Designing a minibinder against a bacterial response regulator

The target is a response regulator from Alphaproteobacteria, or possibly one domain of it: MSLSLLNNSDCIKVIVAEDEPLIAWMLEDALSGMGLVVVGPFATVAEASTCVLSEDPQLAVLDVDLADGAVYPLADALHKKNVPLIFHTANTDRVDLKGRYDGSRVVLKPSNVTLLQSVVEDACSRLRA

The starting design is a 65-residue minibinder: SPAELRAKAKKLLELFAAKHGERGERALRMFENGASDEEILAAIESVPGSETAVVYFQQIVELAQ

Modelled complex:
Amino acid sequence: MSLSLLNNSDCIKVIVAEDEPLIAWMLEDALSGMGLVVVGPFATVAEASTCVLSEDPQLAVLDVDLADGAVYPLADALHKKNVPLIFHTANTDRVDLKGRYDGSRVVLKPSNVTLLQSVVEDACSRLRA
Amino acid sequence: SPAELRAKAKKLLELFAAKHGERGERALRMFENGASDEEILAAIESVPGSETAVVYFQQIVELAQ
């Protein structure tokens, strides 16, 4: 058995929280196409929260509004763990996301897939640096 | 690849059909029957709440060129 099969250092795990099925599918497709391991997509904070500890993701792509409420409890927990946050959302006018989550990025939905991938690639480059 | 982009377009339209019923299913049938990209976009645009599907279908079309 190869030790490389047990080592996640070359495989960045990205947790994805998005409740719209078409968008969730596009995110999973785009991120997997970059060689990332997608945790999710999860439609609810509850589902995402049950999996985040076991999967230990290194990066997050989050909608603000999920099926069971706003993403902030999950985002707060990930931010405390120094997991970089990329918000992929239609609405940011109620909360200053960059002020609350220093270093976070915001991409408005629906996004050009190439723009989303470039923002994610920048984050991956910082993780590997 | 052209085959991968066609598969993505089909998957998008299947998800659109699942959300929008008969109007979504019409767009999927048009795609399967070889309608032009412009005709398929018009069918998608005619459905209330189609903005996301329009954007992503158009991006797939652009990548296929």
């Amino acid at each position: 058995m190869s030790l490389s099969l047990l080592n996640n250092s070359d495989c960045i795990k990205v947790i994805v929280a998005e409740d719209e099925p078409l968008i969730a599918w596009m995110l999973e497709d785009a991120l997997s196409g970059m060689g990332l391991v997608v945790v999710g997509p999860f439609a609810t904070v509850a589902e995402a929260s049950t999996c985040v500890l076991s999967e230990d993701p290194q990066l997050a792509v989050l909608d603000v509004d999920l099926a069971d409420g706003a993403v902030y409890p999950l985002a707060d927990a990930l931010h405390k763990k120094n997991v970089p946050l990329i918000f992929h959302t239609a609405n940011t006018d109620r909360v200053d996301l960059k002020g609350r989550y220093d270093g976070s990025r915001v991409v408005l939905k629906p996004s050009n897939v190439t723009l989303l991938q470039s923002v994610v690639e920048d984050a991956c480059s910082r993780l590997r640096a | 690849s052209p085959a991968e982009l066609r598969a993505k377009a089909k998957k998008l339209l299947e998800l659109f059909a699942a959300k929008h019923g008969e109007r979504g299913e019409r767009a999927l049938r048009m795609f399967e029957n070889g309608a032009s990209d412009e005709e398929i976009l018009a069918a998608i645009e005619s459905v209330p709440g189609s903005e996301t599907a329009v954007v992503y279908f158009q991006q797939i079309v652009e990548l296929a060129q």

The site centres on a target helix that exposes hydrophobic L22, I23, W25 and M26, flanked by acidic E20 and D29. Beside it lies a second stretch, K109 to T114, which runs from a loop into another helix. The binder meets this surface with its first helix (K8, K11, L12, L15, K19) and its fourth (T52, V55, Y56, Q59).

Nothing here is measured in a lab: both the structures and the outcomes are computed. Each step alters the best design so far, and every substitution is in the binder.

1. Binder K11 touches target W25, K19 forms a salt bridge with target E20, and Y56 rests on target L22 and M26. True or false: K11→W, K19→Y and Y56→W together weaken predicted binding? True, and greatly. The binder can no longer be placed reliably. The lost charge pair or the extra bulk could be responsible, but their effects cannot be separated.

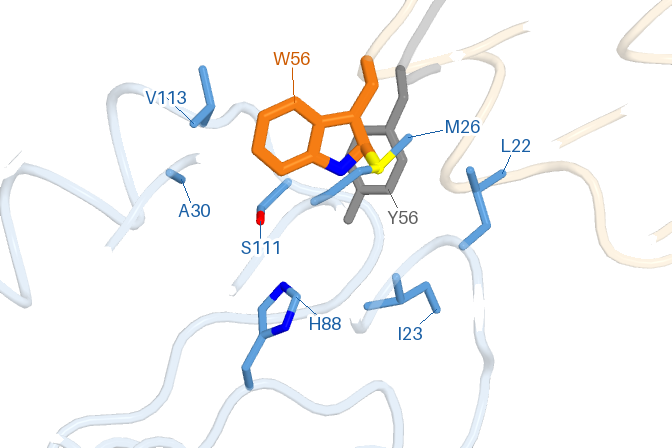
Y56→W, with the old side chain in gray, the new in orange, and target residues including L22, I23 and M26 in blue. In every panel, a dashed line is a polar contact in that particular model; the discussion ignores those that don't recur across predictions.

2. Binder K8 lies against target W25 and pairs with D29. Tighter or looser binding after K8→R? Looser, the prediction says. Arginine keeps the salt bridge, but binder L12 moves from target L22 to W25, and contacts with target I23 and P110 are lost. Its broader tip may nudge the binder out of position.

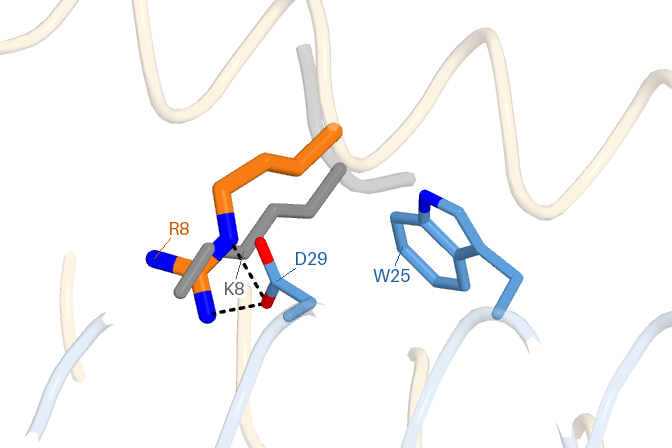
K8→R beside target W25 and D29.

3. Does Y56→E, replacing the ring that covers target L22 and M26, improve the fit? No, predicted binding is far worse. No dependable complex emerges, probably because a charged carboxylate is costly to bury against hydrophobic side chains.

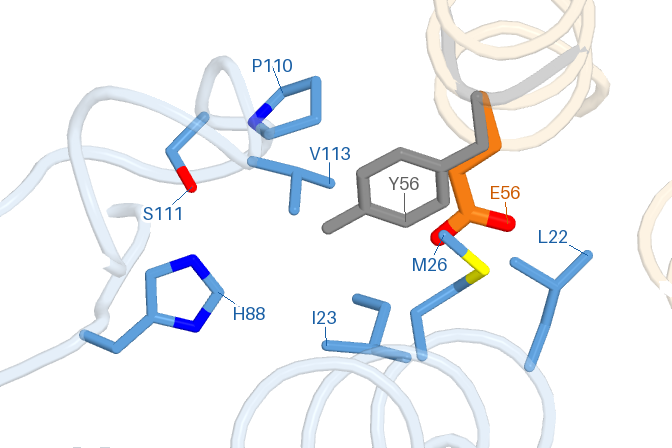
Y56→E, overlaid on the earlier pose, near target L22, I23 and M26.

4. Binder A53 only grazes target L22. Is A53→I at least as good as the best design so far? Yes, it is predicted to be about equal, though it is not kept. Isoleucine reaches L22 properly, but contacts elsewhere are both gained and lost, which may even things out.

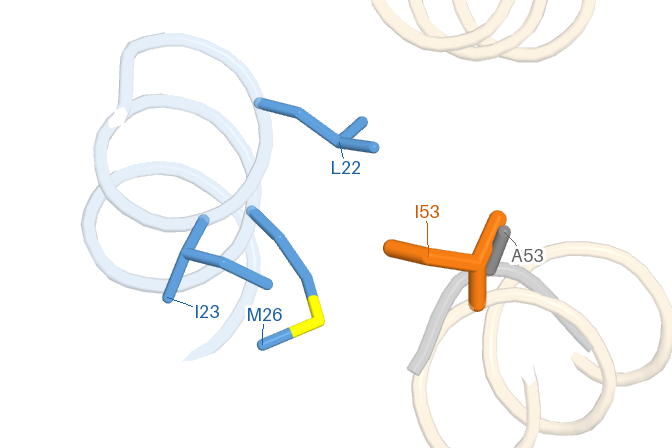
A53→I near target L22, I23 and M26, with the old binder overlaid on the new pose.

5. How would binding shift with K8→E, at the salt bridge to target D29, plus A53→G, beside target L22? It is predicted to weaken sharply. The binder finds no convincing placement. Glutamate probably repels D29, and glycine may destabilize the fourth helix.

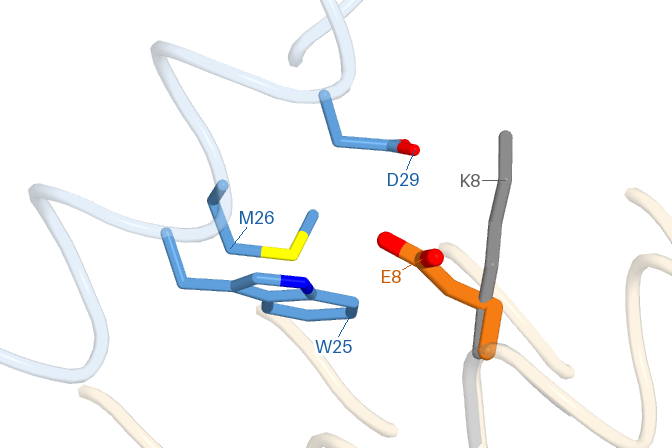
K8→E, overlaid on the earlier pose, near target W25, M26 and D29.

6. Binder Q59 touches target N112 and V113 and hydrogen-bonds to the V113 backbone. Does Q59→N lose affinity? No, it gains predicted affinity and is carried forward. The shorter amide still touches V113 but gives up the N112 contact and the hydrogen bond, so the contacts do not explain the gain.

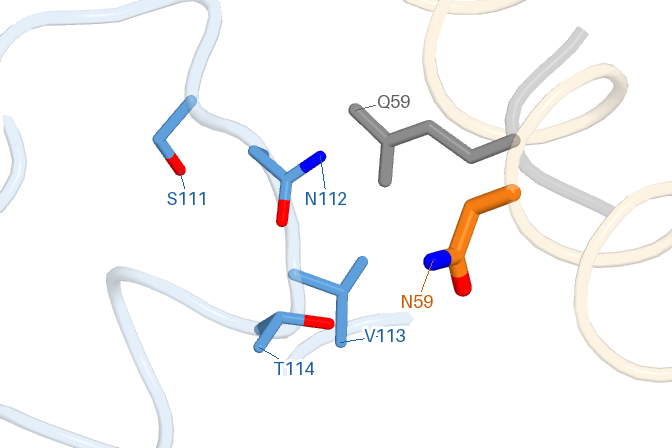
Q59→N beside target S111, N112, V113 and T114.

7. Binder E51 just brushes target P110. True or false: E51→K makes a weaker binder? False; predicted binding hardly moves, and E51 stays. Lysine is equally peripheral, suggesting that charge matters little here.

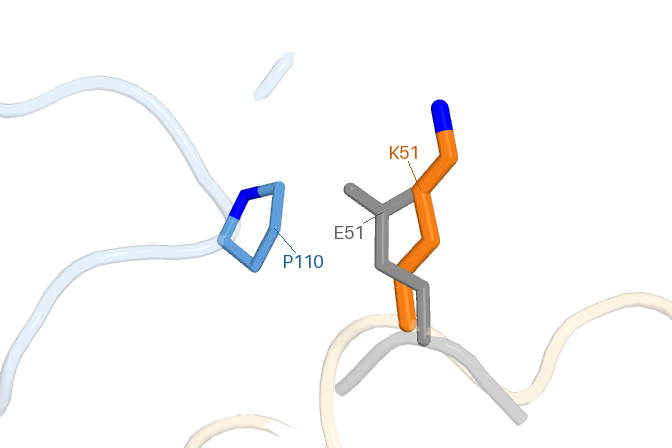
E51→K near target P110.

8. Tighter or looser after E51→R, at the same spot on the edge of target P110? Neither, really, in the prediction, so it is not adopted. Arginine does settle against P110, but an added contact need not bring a benefit.

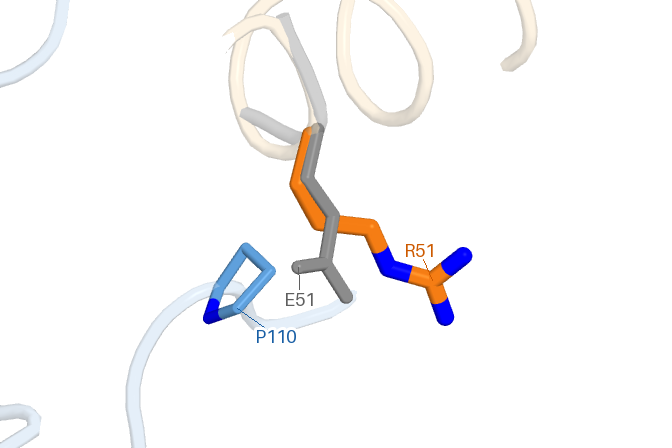
E51→R near target P110.

9. Binder K8 pairs with target D29, L12 now rests on W25, and Y56 spans target L22, I23, M26 and V113. Do K8→G, L12→E and Y56→V improve complementarity? No, computed binding worsens drastically. There is no reliable pose, plausibly because a salt bridge and hydrophobic packing on both helices are disrupted at once.

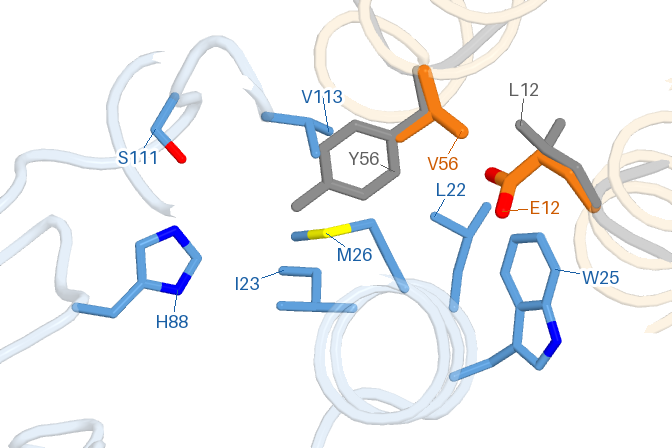
Y56→V and L12→E, overlaid on the earlier pose, near target L22, I23, W25 and M26.

10. Binder K8 meets target W25 and D29, while E51 skims target P110. Does combining K8→R with E51→K at least match the best design so far? No, its predicted binding falls short. R8 keeps both partners and K51 reaches P110, so the contacts offer no explanation. Steps 2 and 7 point to arginine as the likelier cause.

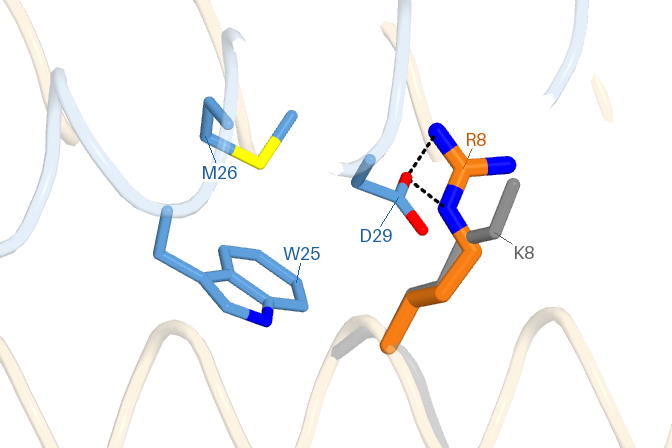
K8→R beside target W25, M26 and D29.

11. Binder K11 lies on target W25, and V55 on target P110. How would binding shift with K11→H and V55→F? It is expected to weaken. Histidine still touches W25, phenylalanine extends to target S111 and N112, and binder T52 gains target L22. The wider contact may be a poorer fit, though either substitution could be at fault.

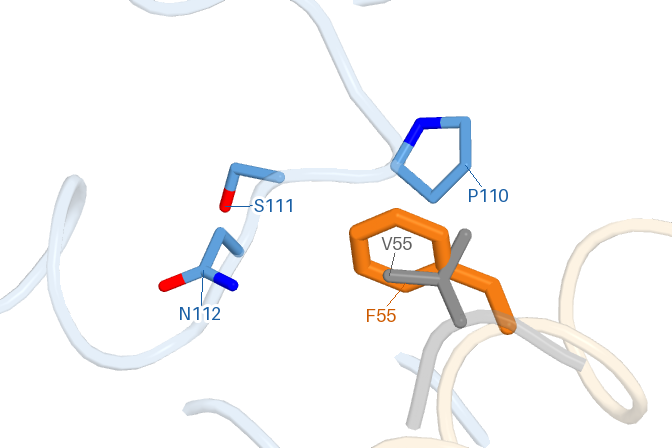
V55→F beside target P110, S111 and N112.

12. Does K11→Q alone, replacing the lysine against target W25, cost affinity? Yes, predicted affinity drops. Glutamine keeps the contact and even adds a hydrogen bond to W25. Since the histidine variant also fares worse, lysine's long chain or positive charge may suit the tryptophan ring better.

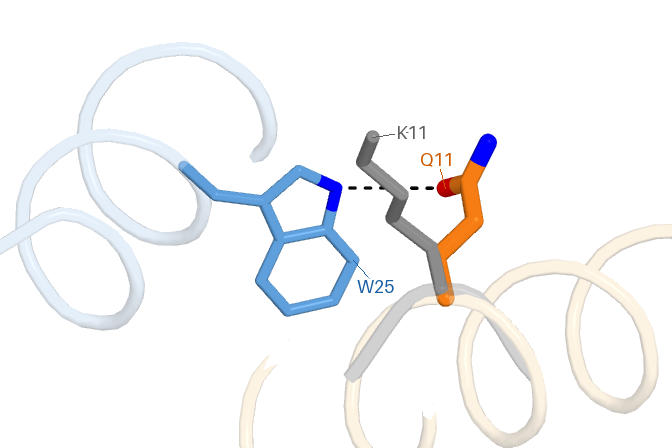
K11→Q beside target W25.

13. Binder L12 also leans on target W25. True or false: L12→Y weakens binding? True, by a wide predicted margin. No trustworthy pose remains. Tyrosine's rigid ring and hydroxyl may not fit the space that leucine fills.

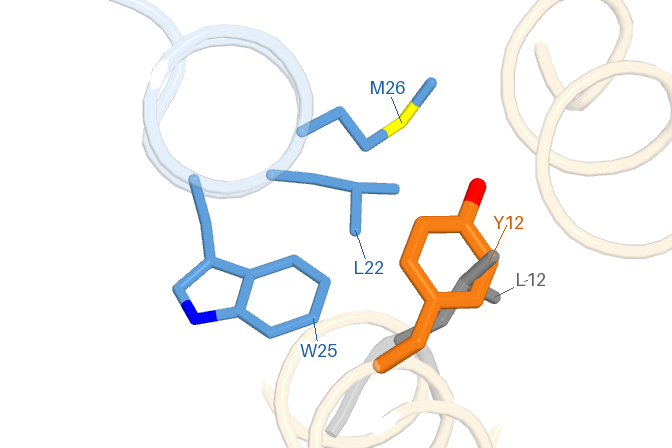
L12→Y among target L22, W25 and M26.

14. Binder Y56 sits among target L22, I23, M26 and V113. Tighter or looser after Y56→F? Looser, as modelled. Phenylalanine touches the same residues, so the missing hydroxyl seems to contribute something these contacts do not reveal.

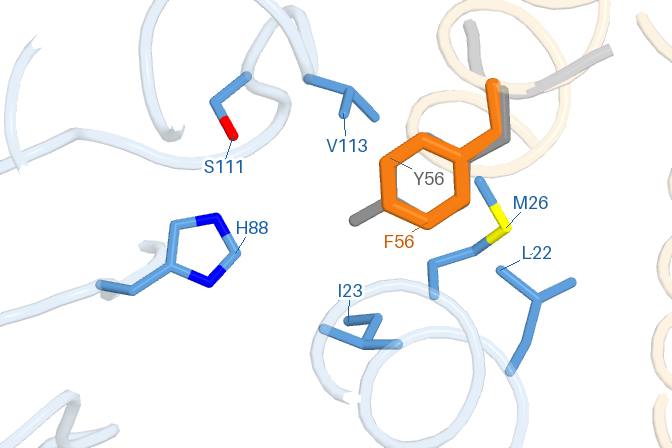
Y56→F among target L22, I23, M26, H88, S111 and V113.

15. Binder T52 touches target I23, while L5 and H20, on the first helix, make no lasting target contact. Do L5→Q, H20→Y and T52→S improve the interface? Yes, predicted binding improves, and all three are kept. Serine holds on to I23, Q5 and Y20 remain off the interface, and binder F16 now meets target L22. A smaller residue at 52 may let the helices settle differently, but no single substitution can be credited.

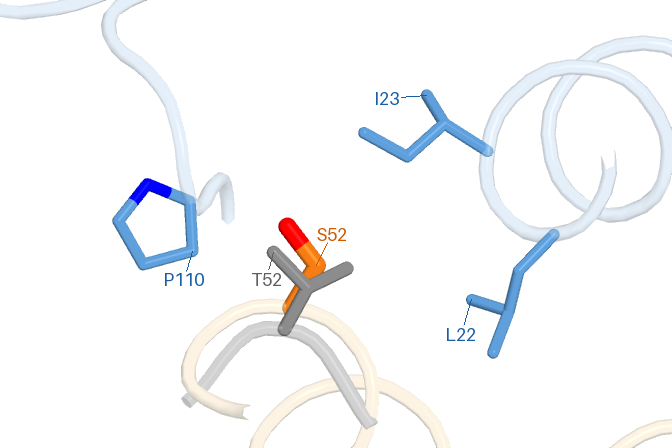
T52→S near target L22, I23 and P110.

16. Binder L12 still rests on target W25. In this new background, does L12→Y keep pace with the best design so far? No, it falls far short in the prediction. Again the binder has no clear placement, strengthening the suspicion that tyrosine crowds this spot.

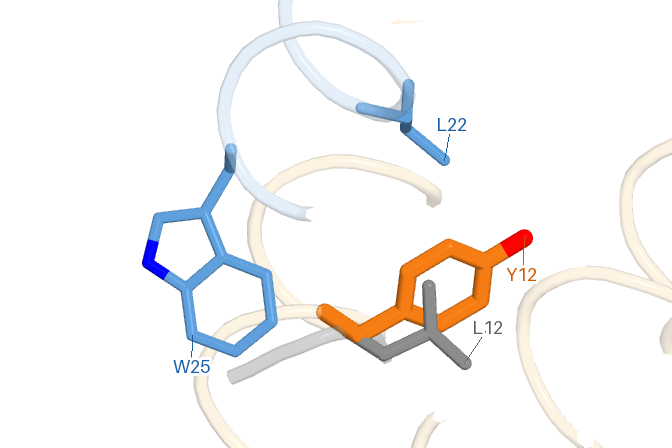
L12→Y beside target L22 and W25.

17. How would binding respond to K8→M, where lysine touches target W25 and pairs with D29? It is predicted to weaken severely. No reliable complex forms in the model. Methionine is similarly long and flexible but uncharged, which suggests that the salt bridge is what matters.

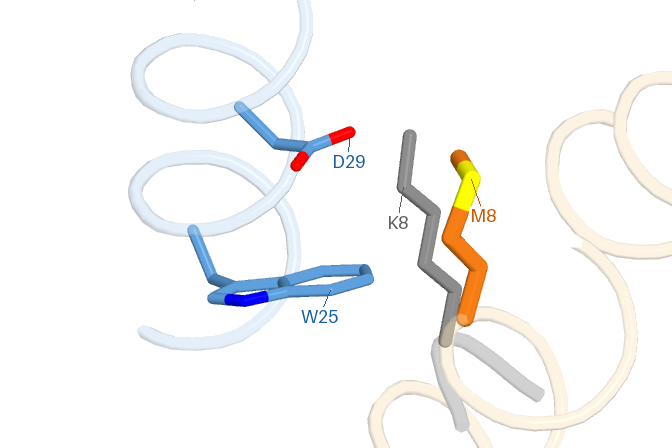
K8→M beside target W25 and D29.

18. Binder A9, on the first helix, has no consistent target contact, and V55 touches target P110. Does the variant with A9→K and V55→S lose affinity? No, predicted affinity rises, and both are carried forward. K9 makes no steady contact either and S55 still touches P110, but the binder shifts. Its L15, Y56 and N59 gain target P21, P110 and M26 respectively, while S52 leaves I23 and Y56 leaves V113. This reseating may underlie the gain.

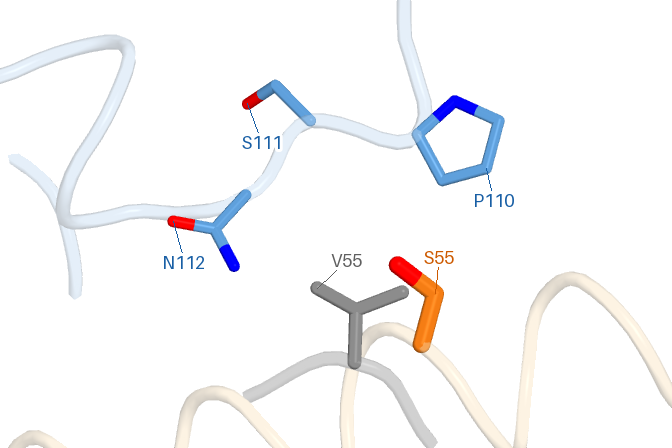
V55→S beside target P110, S111 and N112.

19. Binder S55 lies against target P110. True or false: going back with S55→V makes a weaker binder? False, predicted binding strengthens, and valine is kept. It covers both P110 and S111, and binder N59 picks up target N112. A compact hydrophobic group probably suits the proline ring better. This design differs from that of step 15 only by A9→K, so the lysine appears to help, though no direct contact explains how.

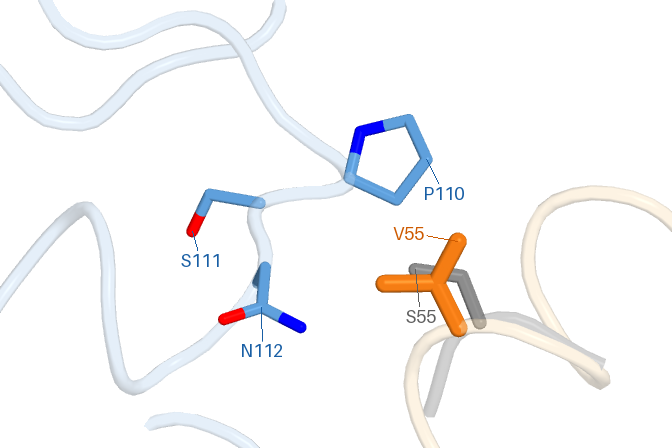
S55→V beside target P110, S111 and N112.

The best design overall comes from step 19. It carries L5→Q, A9→K, H20→Y, T52→S and Q59→N, has a confidently modelled interface, and is predicted to bind far better than the start.

Its sequence is: SPAEQRAKKKKLLELFAAKYGERGERALRMFENGASDEEILAAIESVPGSESAVVYFQNIVELAQ

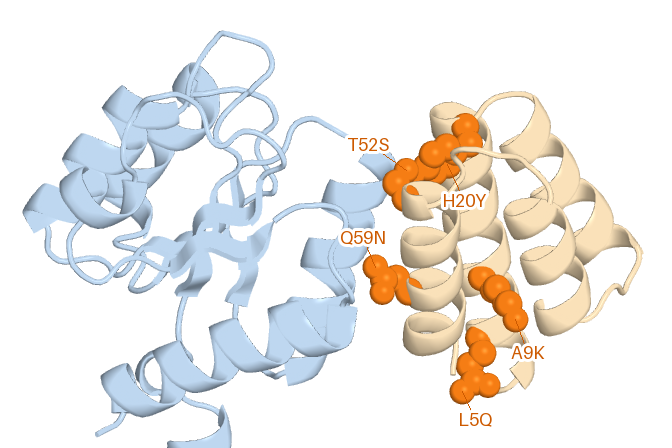
The final complex, with the target in pale blue, the binder in pale orange, and side chains that differ from the start as orange spheres.

So what does this target want? On the binder's first helix, the predictions favor hydrophobic residues framed by lysines. L12, L15 and F16 together cover target P21, L22 and W25. K8 pairs with target D29, K11 lies on W25, and K19 pairs with E20, although K19 is never tested alone. Lysine is also favored at position 9, outside the direct interface.

On the fourth helix, they favor tyrosine at 56 against target L22, I23, M26 and P110, and valine at 55 against the P110 loop. Asparagine is preferred at 59, where it ends up hydrogen-bonded to the backbone of target S111 and V113. Binder S52 finishes on target P110, while I60, E62 and L63 extend the interface over target M26, A30 and V113. Position 51 tolerates either charge.

The predictions argue against replacing K8, even with arginine, trading K11 for glutamine, putting tyrosine at 12, or changing Y56, even to phenylalanine. They also discourage adding bulk simply to gain contacts: the side chains they favor along the target's loop are compact ones.